# A helical minibinder and its interface with a plant acyltransferase-family protein

Our starting design was an 87-residue minibinder whose three helices lay against a helix near the target's C-terminus and the loops beside it. The target was a UDP-3-O-[3-hydroxymyristoyl] glucosamine N-acyltransferase non-repeat region domain-containing protein from rosids.

The target sequence, possibly a single domain: MAKYTTHLAMCSWRDTVIGDHSKLDNLVQIGHNVVIGKGCMLCGQVGIAGSVTMGDYVTLGGRVAIRDHVSIASKVRLAANSCVTKDITEPGDYGGFPAVPIHEWRRQVACRYRISKKAIL

The starting binder: SGLVMEMRALIEYMRDQLAMHRRYVNNELSDEFEEALDNFVELFDEVVASEEDDEELYERAMEAFDRLMELLDEVDRELKEYFERNQ

Structure prediction before any mutation:
Amino acid sequence: MAKYTTHLAMCSWRDTVIGDHSKLDNLVQIGHNVVIGKGCMLCGQVGIAGSVTMGDYVTLGGRVAIRDHVSIASKVRLAANSCVTKDITEPGDYGGFPAVPIHEWRRQVACRYRISKKAIL
Amino acid sequence: SGLVMEMRALIEYMRDQLAMHRRYVNNELSDEFEEALDNFVELFDEVVASEEDDEELYERAMEAFDRLMELLDEVDRELKEYFERNQ
Repeated sequence: MAKYTTHLAMCSWRDTVIGDHSKLDNLVQIGHNVVIGKGCMLCGQVGIAGSVTMGDYVTLGGRVAIRDHVSIASKVRLAANSCVTKDITEPGDYGGFPAVPIHEWRRQVACRYRISKKAIL
Repeated sequence: SGLVMEMRALIEYMRDQLAMHRRYVNNELSDEFEEALDNFVELFDEVVASEEDDEELYERAMEAFDRLMELLDEVDRELKEYFERNQ
């Protein structure tokens, strides 16, 4: 994880607020009117659309995208490459496009893998 | 290619879970999970690279995946117990 992103955790970007101790990796893009709580971790190439609110201790894996006007509860962790299309109101792990609770996402991936060899090719 | 991308994302998630398990728990399950993950990744890479349908290779990859999912459940359970104990 790139240590040079730590000093950006307190930055305020025109109506956008980022809480203490939050860490943003390279190539993170954050829209206007975004609220990010404390202790969050945003991995590389994350994109956050406008008017998103997220609580404390949220982890976004690399290349996660969040639709505009979504709210995300505290203590949510998004697997890499996930796309959040609606509010996430409960703490826990989520993954996929659209992002769903992690066990549901695991089942979706496993099901597709077991039934479709051609999709892999 | 969508399924391959989804599986790569799941593999990345499992690497993160392994890192957490090693950091907070670090027991025999950490080693078992890492071995299962590495074994599956190797087989999955071979499946993706294969130009022909290799039923035996695919079945081996599926068995490795099933084992890996069982161990992931254990890893998640132990992490949950750790964090509940340390609330």

Binder helix 1 ran past the target's Trp105, Val109 and Arg112 and reached toward its Arg63 and Arg77. Helix 3 offered aspartates to the target's Arg106 and Arg114, and all three helices touched its Tyr113. Every structure and every change in binding here was computed, and none was checked by experiment.

## Around the target's Arg106

Our model estimated that the first mutation, Y13H, boosted binding over the starting design. Tyr13, on binder helix 1, had hydrogen-bonded to the target's Asp93 and leaned on Ile102. Histidine kept Ile102, left Asp93, and settled against the target's Trp105 and Arg106, hydrogen-bonding to the arginine. The smaller ring apparently suited this spot well enough to offset the loss of a hydrogen bond from binder Gln17 and a salt bridge from binder Asp73. This variant became the current lead.

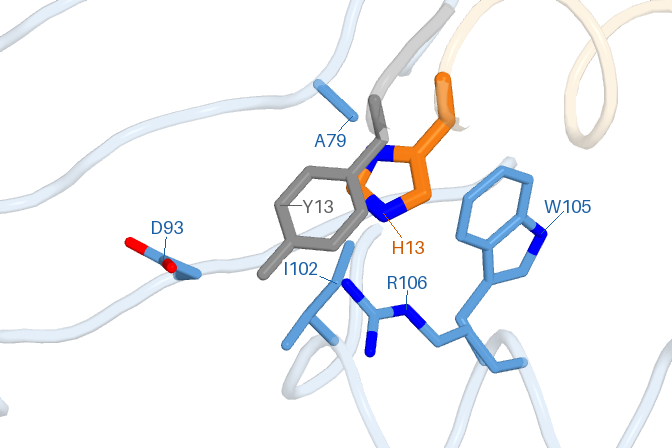
Y13H, with the old side chain in gray, the new one in orange, and target residues including Asp93, Ile102, Trp105 and Arg106 in blue. In every panel, a dashed line is a polar contact in that particular model; a bond that most other predictions lack is treated as absent in the text.

In our computational screen, L72D was predicted to weaken binding greatly. Leu72 on binder helix 3 had rested against the target's Arg106, and aspartate formed a salt bridge there instead. Binder Asp73 regained its bridge to that arginine, but Asp76 lost its own. Arginine has a greasy stem as well as a charged tip, and covering it may have mattered more than adding charge. We kept leucine.

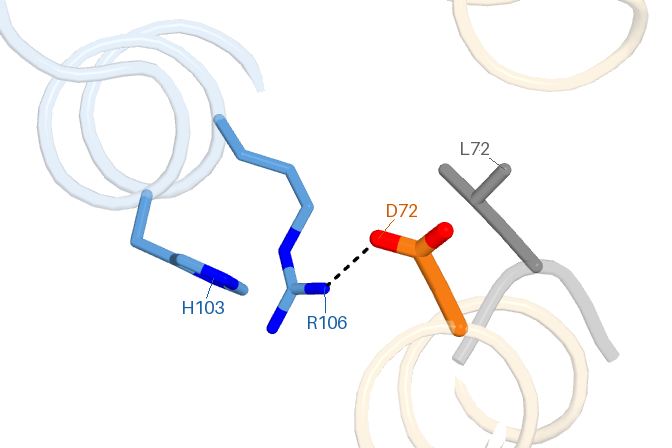
L72D beside the target's His103 and Arg106.

## The target's Tyr113 and C-terminal tail

F44H in the binder likely made a far poorer binder than the current lead. Phe44 on helix 2 had pressed against the target's Tyr113. Histidine held that contact and added a hydrogen bond, which perhaps could not repay the cost of putting a polar ring in hydrophobic surroundings.

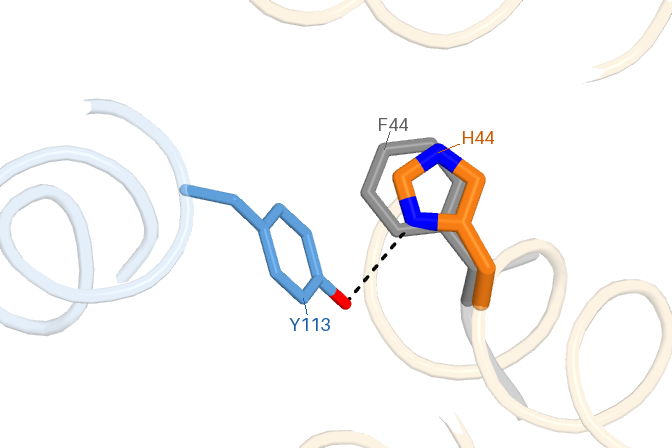
F44H next to the target's Tyr113.

Our model estimated that F44I also sharply diminished binding. This variant could not be placed reliably on the target, so we had no new contacts to read. Isoleucine is hydrophobic but branched; taken with histidine, it suggested that the target's Tyr113 preferred a neighbor both flat and nonpolar. Binder Phe44 stayed.

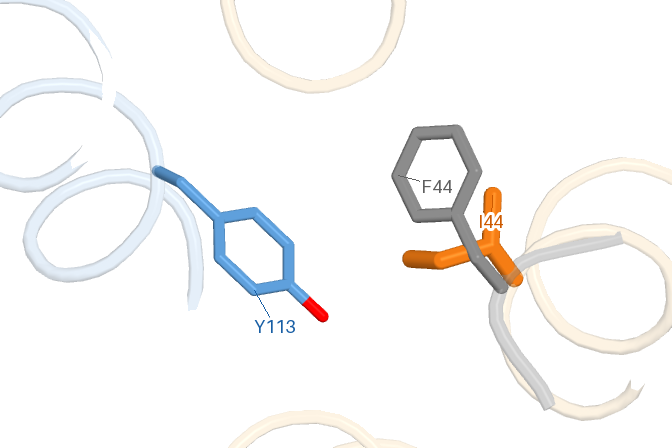
F44I laid onto the current lead's pose, with the target's Tyr113.

The screen predicted that D53I would weaken binding. Asp53, in a binder loop, had made no lasting contact with the target, whereas isoleucine reached its terminal Leu121. That gain did not explain the result; possibly aspartate better suited an exposed loop. The mutation was dropped.

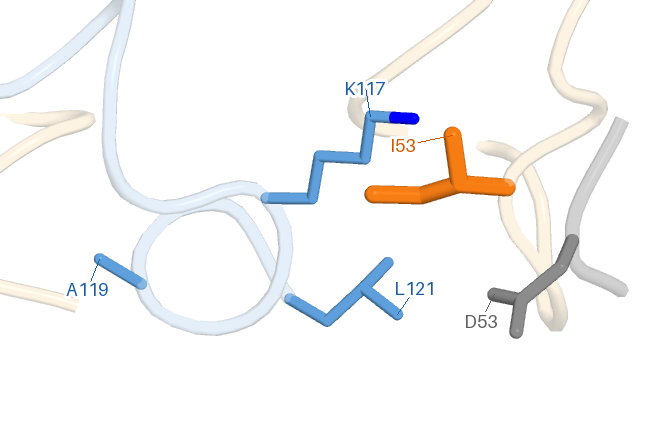
D53I near the target's Lys117, Ala119 and Leu121.

## Along binder helix 1

With H13A, the variant was likely a much poorer binder than the current lead. No dependable bound arrangement emerged. Alanine removed the ring that had touched the target's Ile102, Trp105 and Arg106, along with its hydrogen bond. With tyrosine also behind histidine, the site seemed to favor a compact, polar ring.

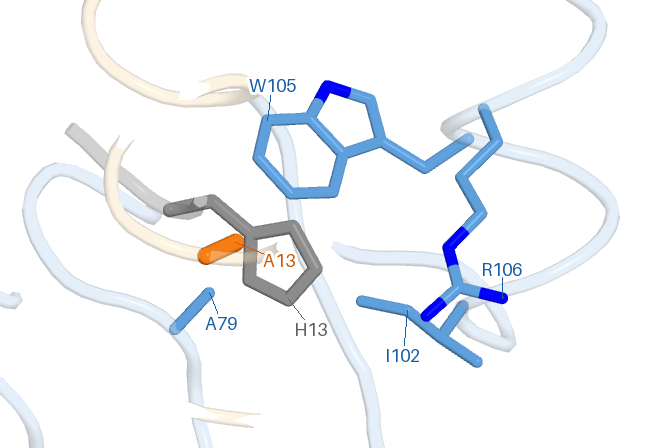
H13A among the target's Ala79, Ile102, Trp105 and Arg106.

By our model's estimate, M20W did not appreciably change binding. Binder Met20 only grazed the target's Arg77, and tryptophan did the same. The position probably lay too near the rim for extra bulk to matter, and methionine remained.

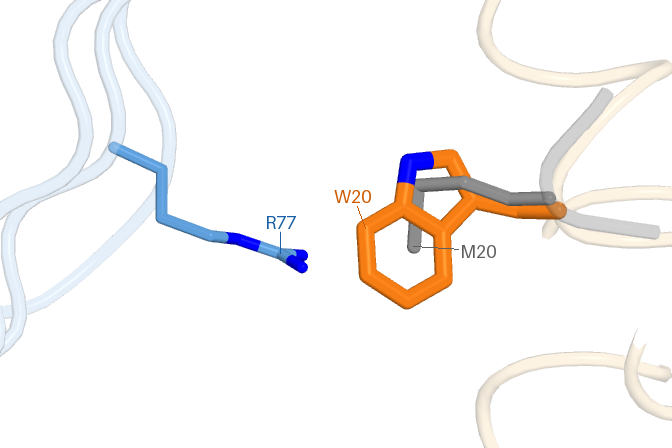
M20W near the target's Arg77.

## Binder helices 2 and 3 against the target helix

In the screen, F65N was predicted to weaken binding severely. Phe65 on binder helix 3 had covered the target's Ala110 and Tyr113, and with asparagine the model found no convincing complex. A short, polar amide was presumably a poor cover for that nonpolar patch, and it was not kept.

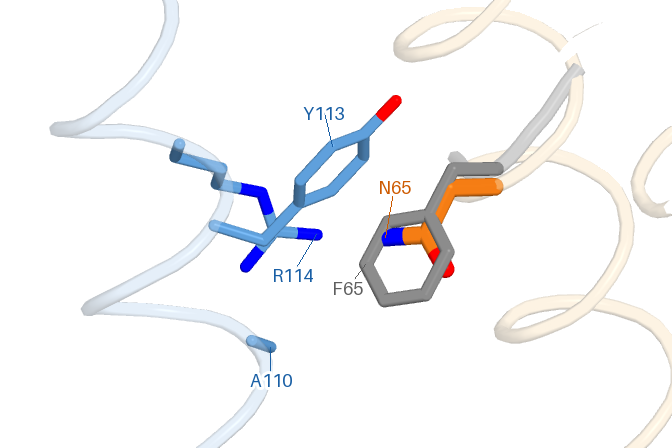
F65N superimposed on the current lead's pose, with the target's Ala110, Tyr113 and Arg114.

F40Y gave what was likely a poorer binder than the current lead. The ring on binder helix 2 still met the target's Tyr113, now with a hydrogen bond as well. As with F44H, a new polar bond to this tyrosine brought no predicted benefit, perhaps because the added hydroxyl had to shed water. Binder Phe40 stayed.

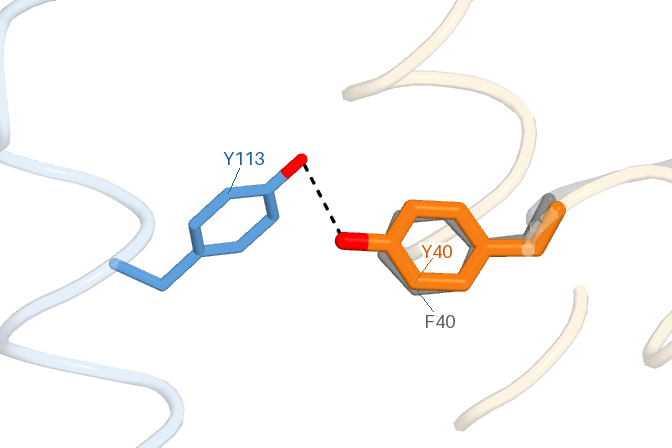
F40Y beside the target's Tyr113.

Our model estimated that M62L boosted binding. Met62 on binder helix 3 had touched the target's Tyr113 and Arg114, while leucine touched only Tyr113. The contacts alone did not account for the gain, though leucine is less flexible and may have fitted the ring with less loss of freedom. This variant, carrying Y13H and M62L, became the current lead.

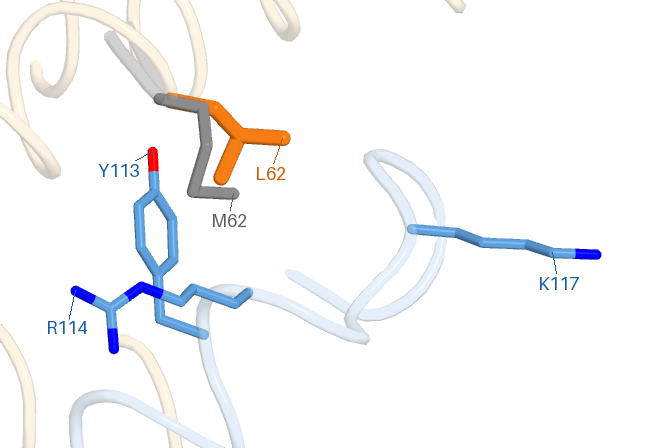
M62L with the target's Tyr113, Arg114 and Lys117.

Our screen predicted much weaker binding for D76S. Asp76 on binder helix 3 had formed a salt bridge with the target's Arg106, and the serine variant had no trustworthy placement. Serine lacks both the charge and the reach. L72D had lost this same bridge, which suggested that the pairing mattered, and aspartate was retained.

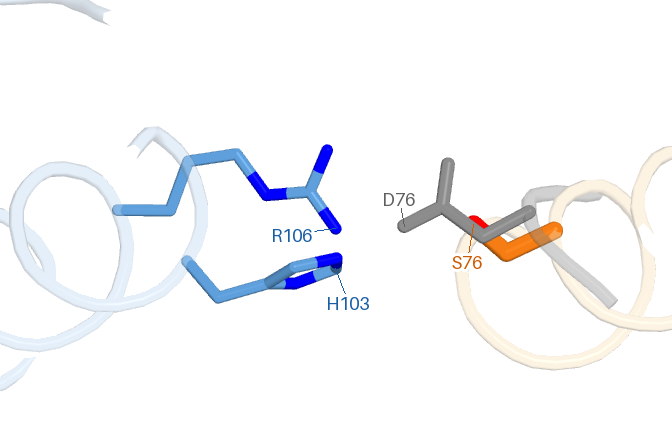
D76S laid onto the current lead's pose, near the target's His103 and Arg106.

## The hydrophobic face and its edges

L3P in the binder likely left it far poorer at binding than the current lead. Leu3, at the start of helix 1, had nestled against the target's Arg112, Tyr113 and Leu121. Proline touched only the target's Ala119, and binder Tyr58 lost its hydrogen bond to target Ser116. Proline probably lacked leucine's reach and may have reshaped the helix's first turn. We kept leucine.

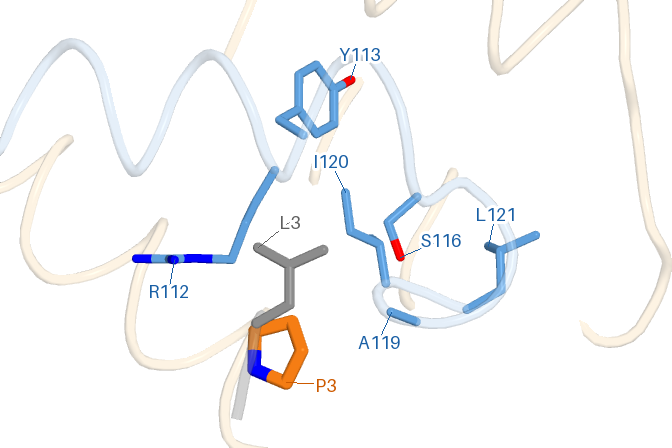
L3P with target residues including Arg112, Tyr113, Ala119 and Leu121.

The model estimated that F65L diminished binding. Leucine still contacted the target's Ala110 and Tyr113, and some packing appeared elsewhere, but binder Phe40 lost touch with that tyrosine. The setback was milder than with asparagine, suggesting that hydrophobicity did part of the job and the broad ring did the rest. Phenylalanine stayed.

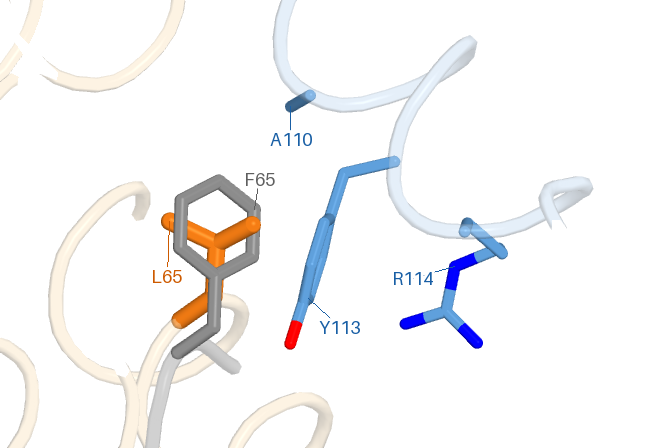
F65L against the target's Ala110, Tyr113 and Arg114.

In our computational screen, L10V was predicted to weaken binding substantially. Leu10 on binder helix 1 had sat among the target's Trp105, Arg106 and Val109; with valine, the complex became uncertain. Valine is shorter and less comfortable in a helix, and either could have contributed. It was set aside.

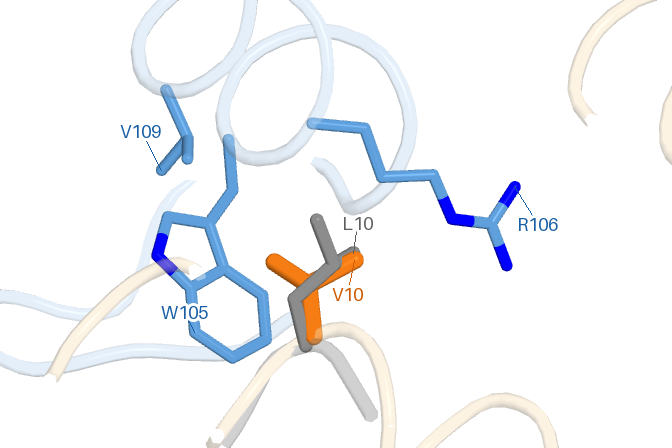
L10V among the target's Trp105, Arg106 and Val109.

With V47Q, binding was likely on par with the current lead. Val47 on binder helix 2 had merely brushed the target's Lys118 and Leu121. Glutamine lay against the target's Tyr113 and Leu121 and hydrogen-bonded to the tyrosine, while binder Tyr58 traded a hydrogen bond with target Ser116 for one with the Arg114 backbone. Gains and costs may have canceled, and valine remained.

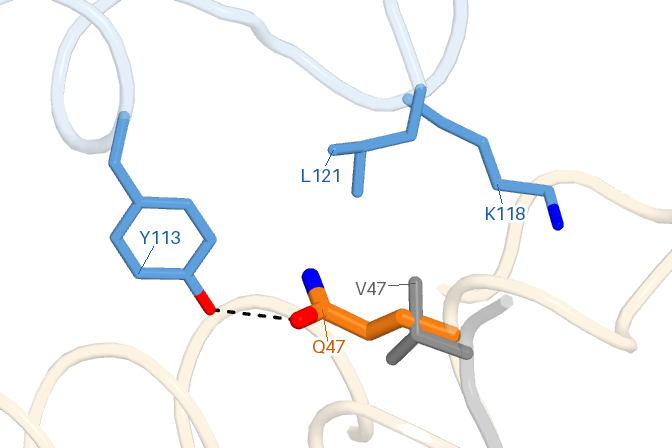
V47Q near the target's Tyr113, Lys118 and Leu121.

Our model estimated that L10N greatly diminished binding. It could not settle on a placement for this variant. Asparagine is near leucine in size, but would bring a polar amide against the target's Trp105 and Val109. Together with valine, it implied that this site needed both leucine's shape and its greasiness, so binder Leu10 stayed.

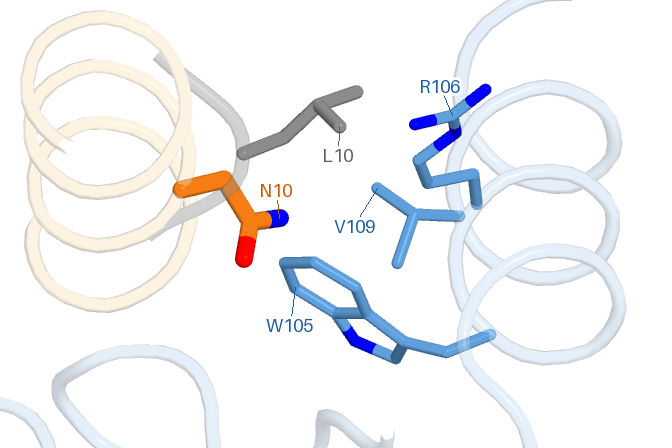
L10N superimposed on the current lead's pose, with the target's Trp105, Arg106 and Val109.

## The target loops at Arg63 and Asn81

In the screen, E12Y was predicted to weaken binding sharply. Glu12 on binder helix 1 had made a salt bridge with the target's Arg63, hydrogen-bonded to its Asn81 and rested on its Ala80. Tyrosine kept only the Ala80 contact. New packing elsewhere apparently could not replace those polar links, and the mutation was discarded.

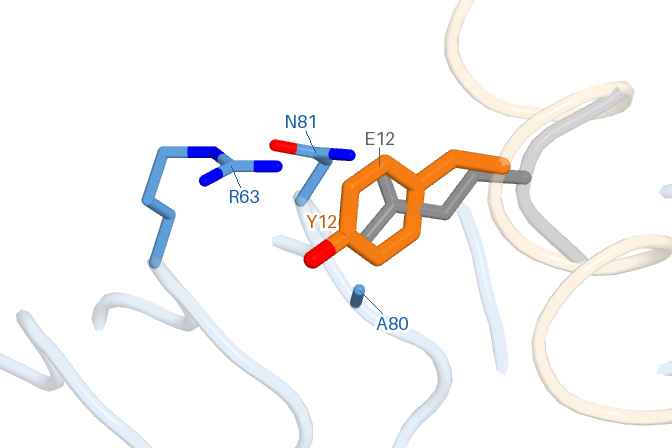
E12Y beside the target's Arg63, Ala80 and Asn81.

## The whole interface

The best design overall carried Y13H and M62L, and was predicted to bind far better than the starting design, with a confidently modelled interface.

Its sequence: SGLVMEMRALIEHMRDQLAMHRRYVNNELSDEFEEALDNFVELFDEVVASEEDDEELYERALEAFDRLMELLDEVDRELKEYFERNQ

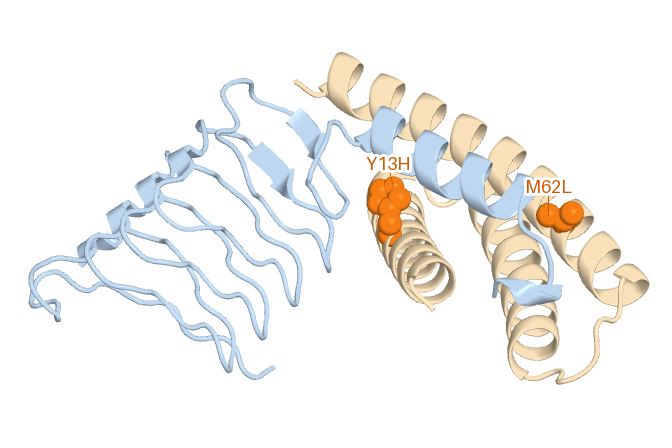
The final complex, with the target in pale blue, the binder in pale orange, and the Y13H and M62L side chains as orange spheres.

So what did this target want? The predictions favored a largely hydrophobic collar around its Tyr113: phenylalanines at binder positions 40, 44 and 65, and leucines at 3 and 62. Farther along, they favored binder Leu10 against the target's Trp105 and Val109, with binder His13, Leu72 and Asp76 giving target Arg106 a hydrogen bond, nonpolar cover and a counter-charge. An acidic side chain at binder position 12 tied helix 1 to the target's Arg63 and Asn81. Binder Glu6, Tyr58 and Asp66 also made polar contacts but were never varied, while positions 20 and 47 tolerated the mutations tried.

The predictions argued against shrinking the hydrophobic anchors or making them polar, against proline at binder position 3, and against removing the acids at 12 and 76. They also counseled against trading good nonpolar packing for an extra hydrogen bond or salt bridge: at binder positions 40, 44 and 72, the new bond formed and predicted binding still fell.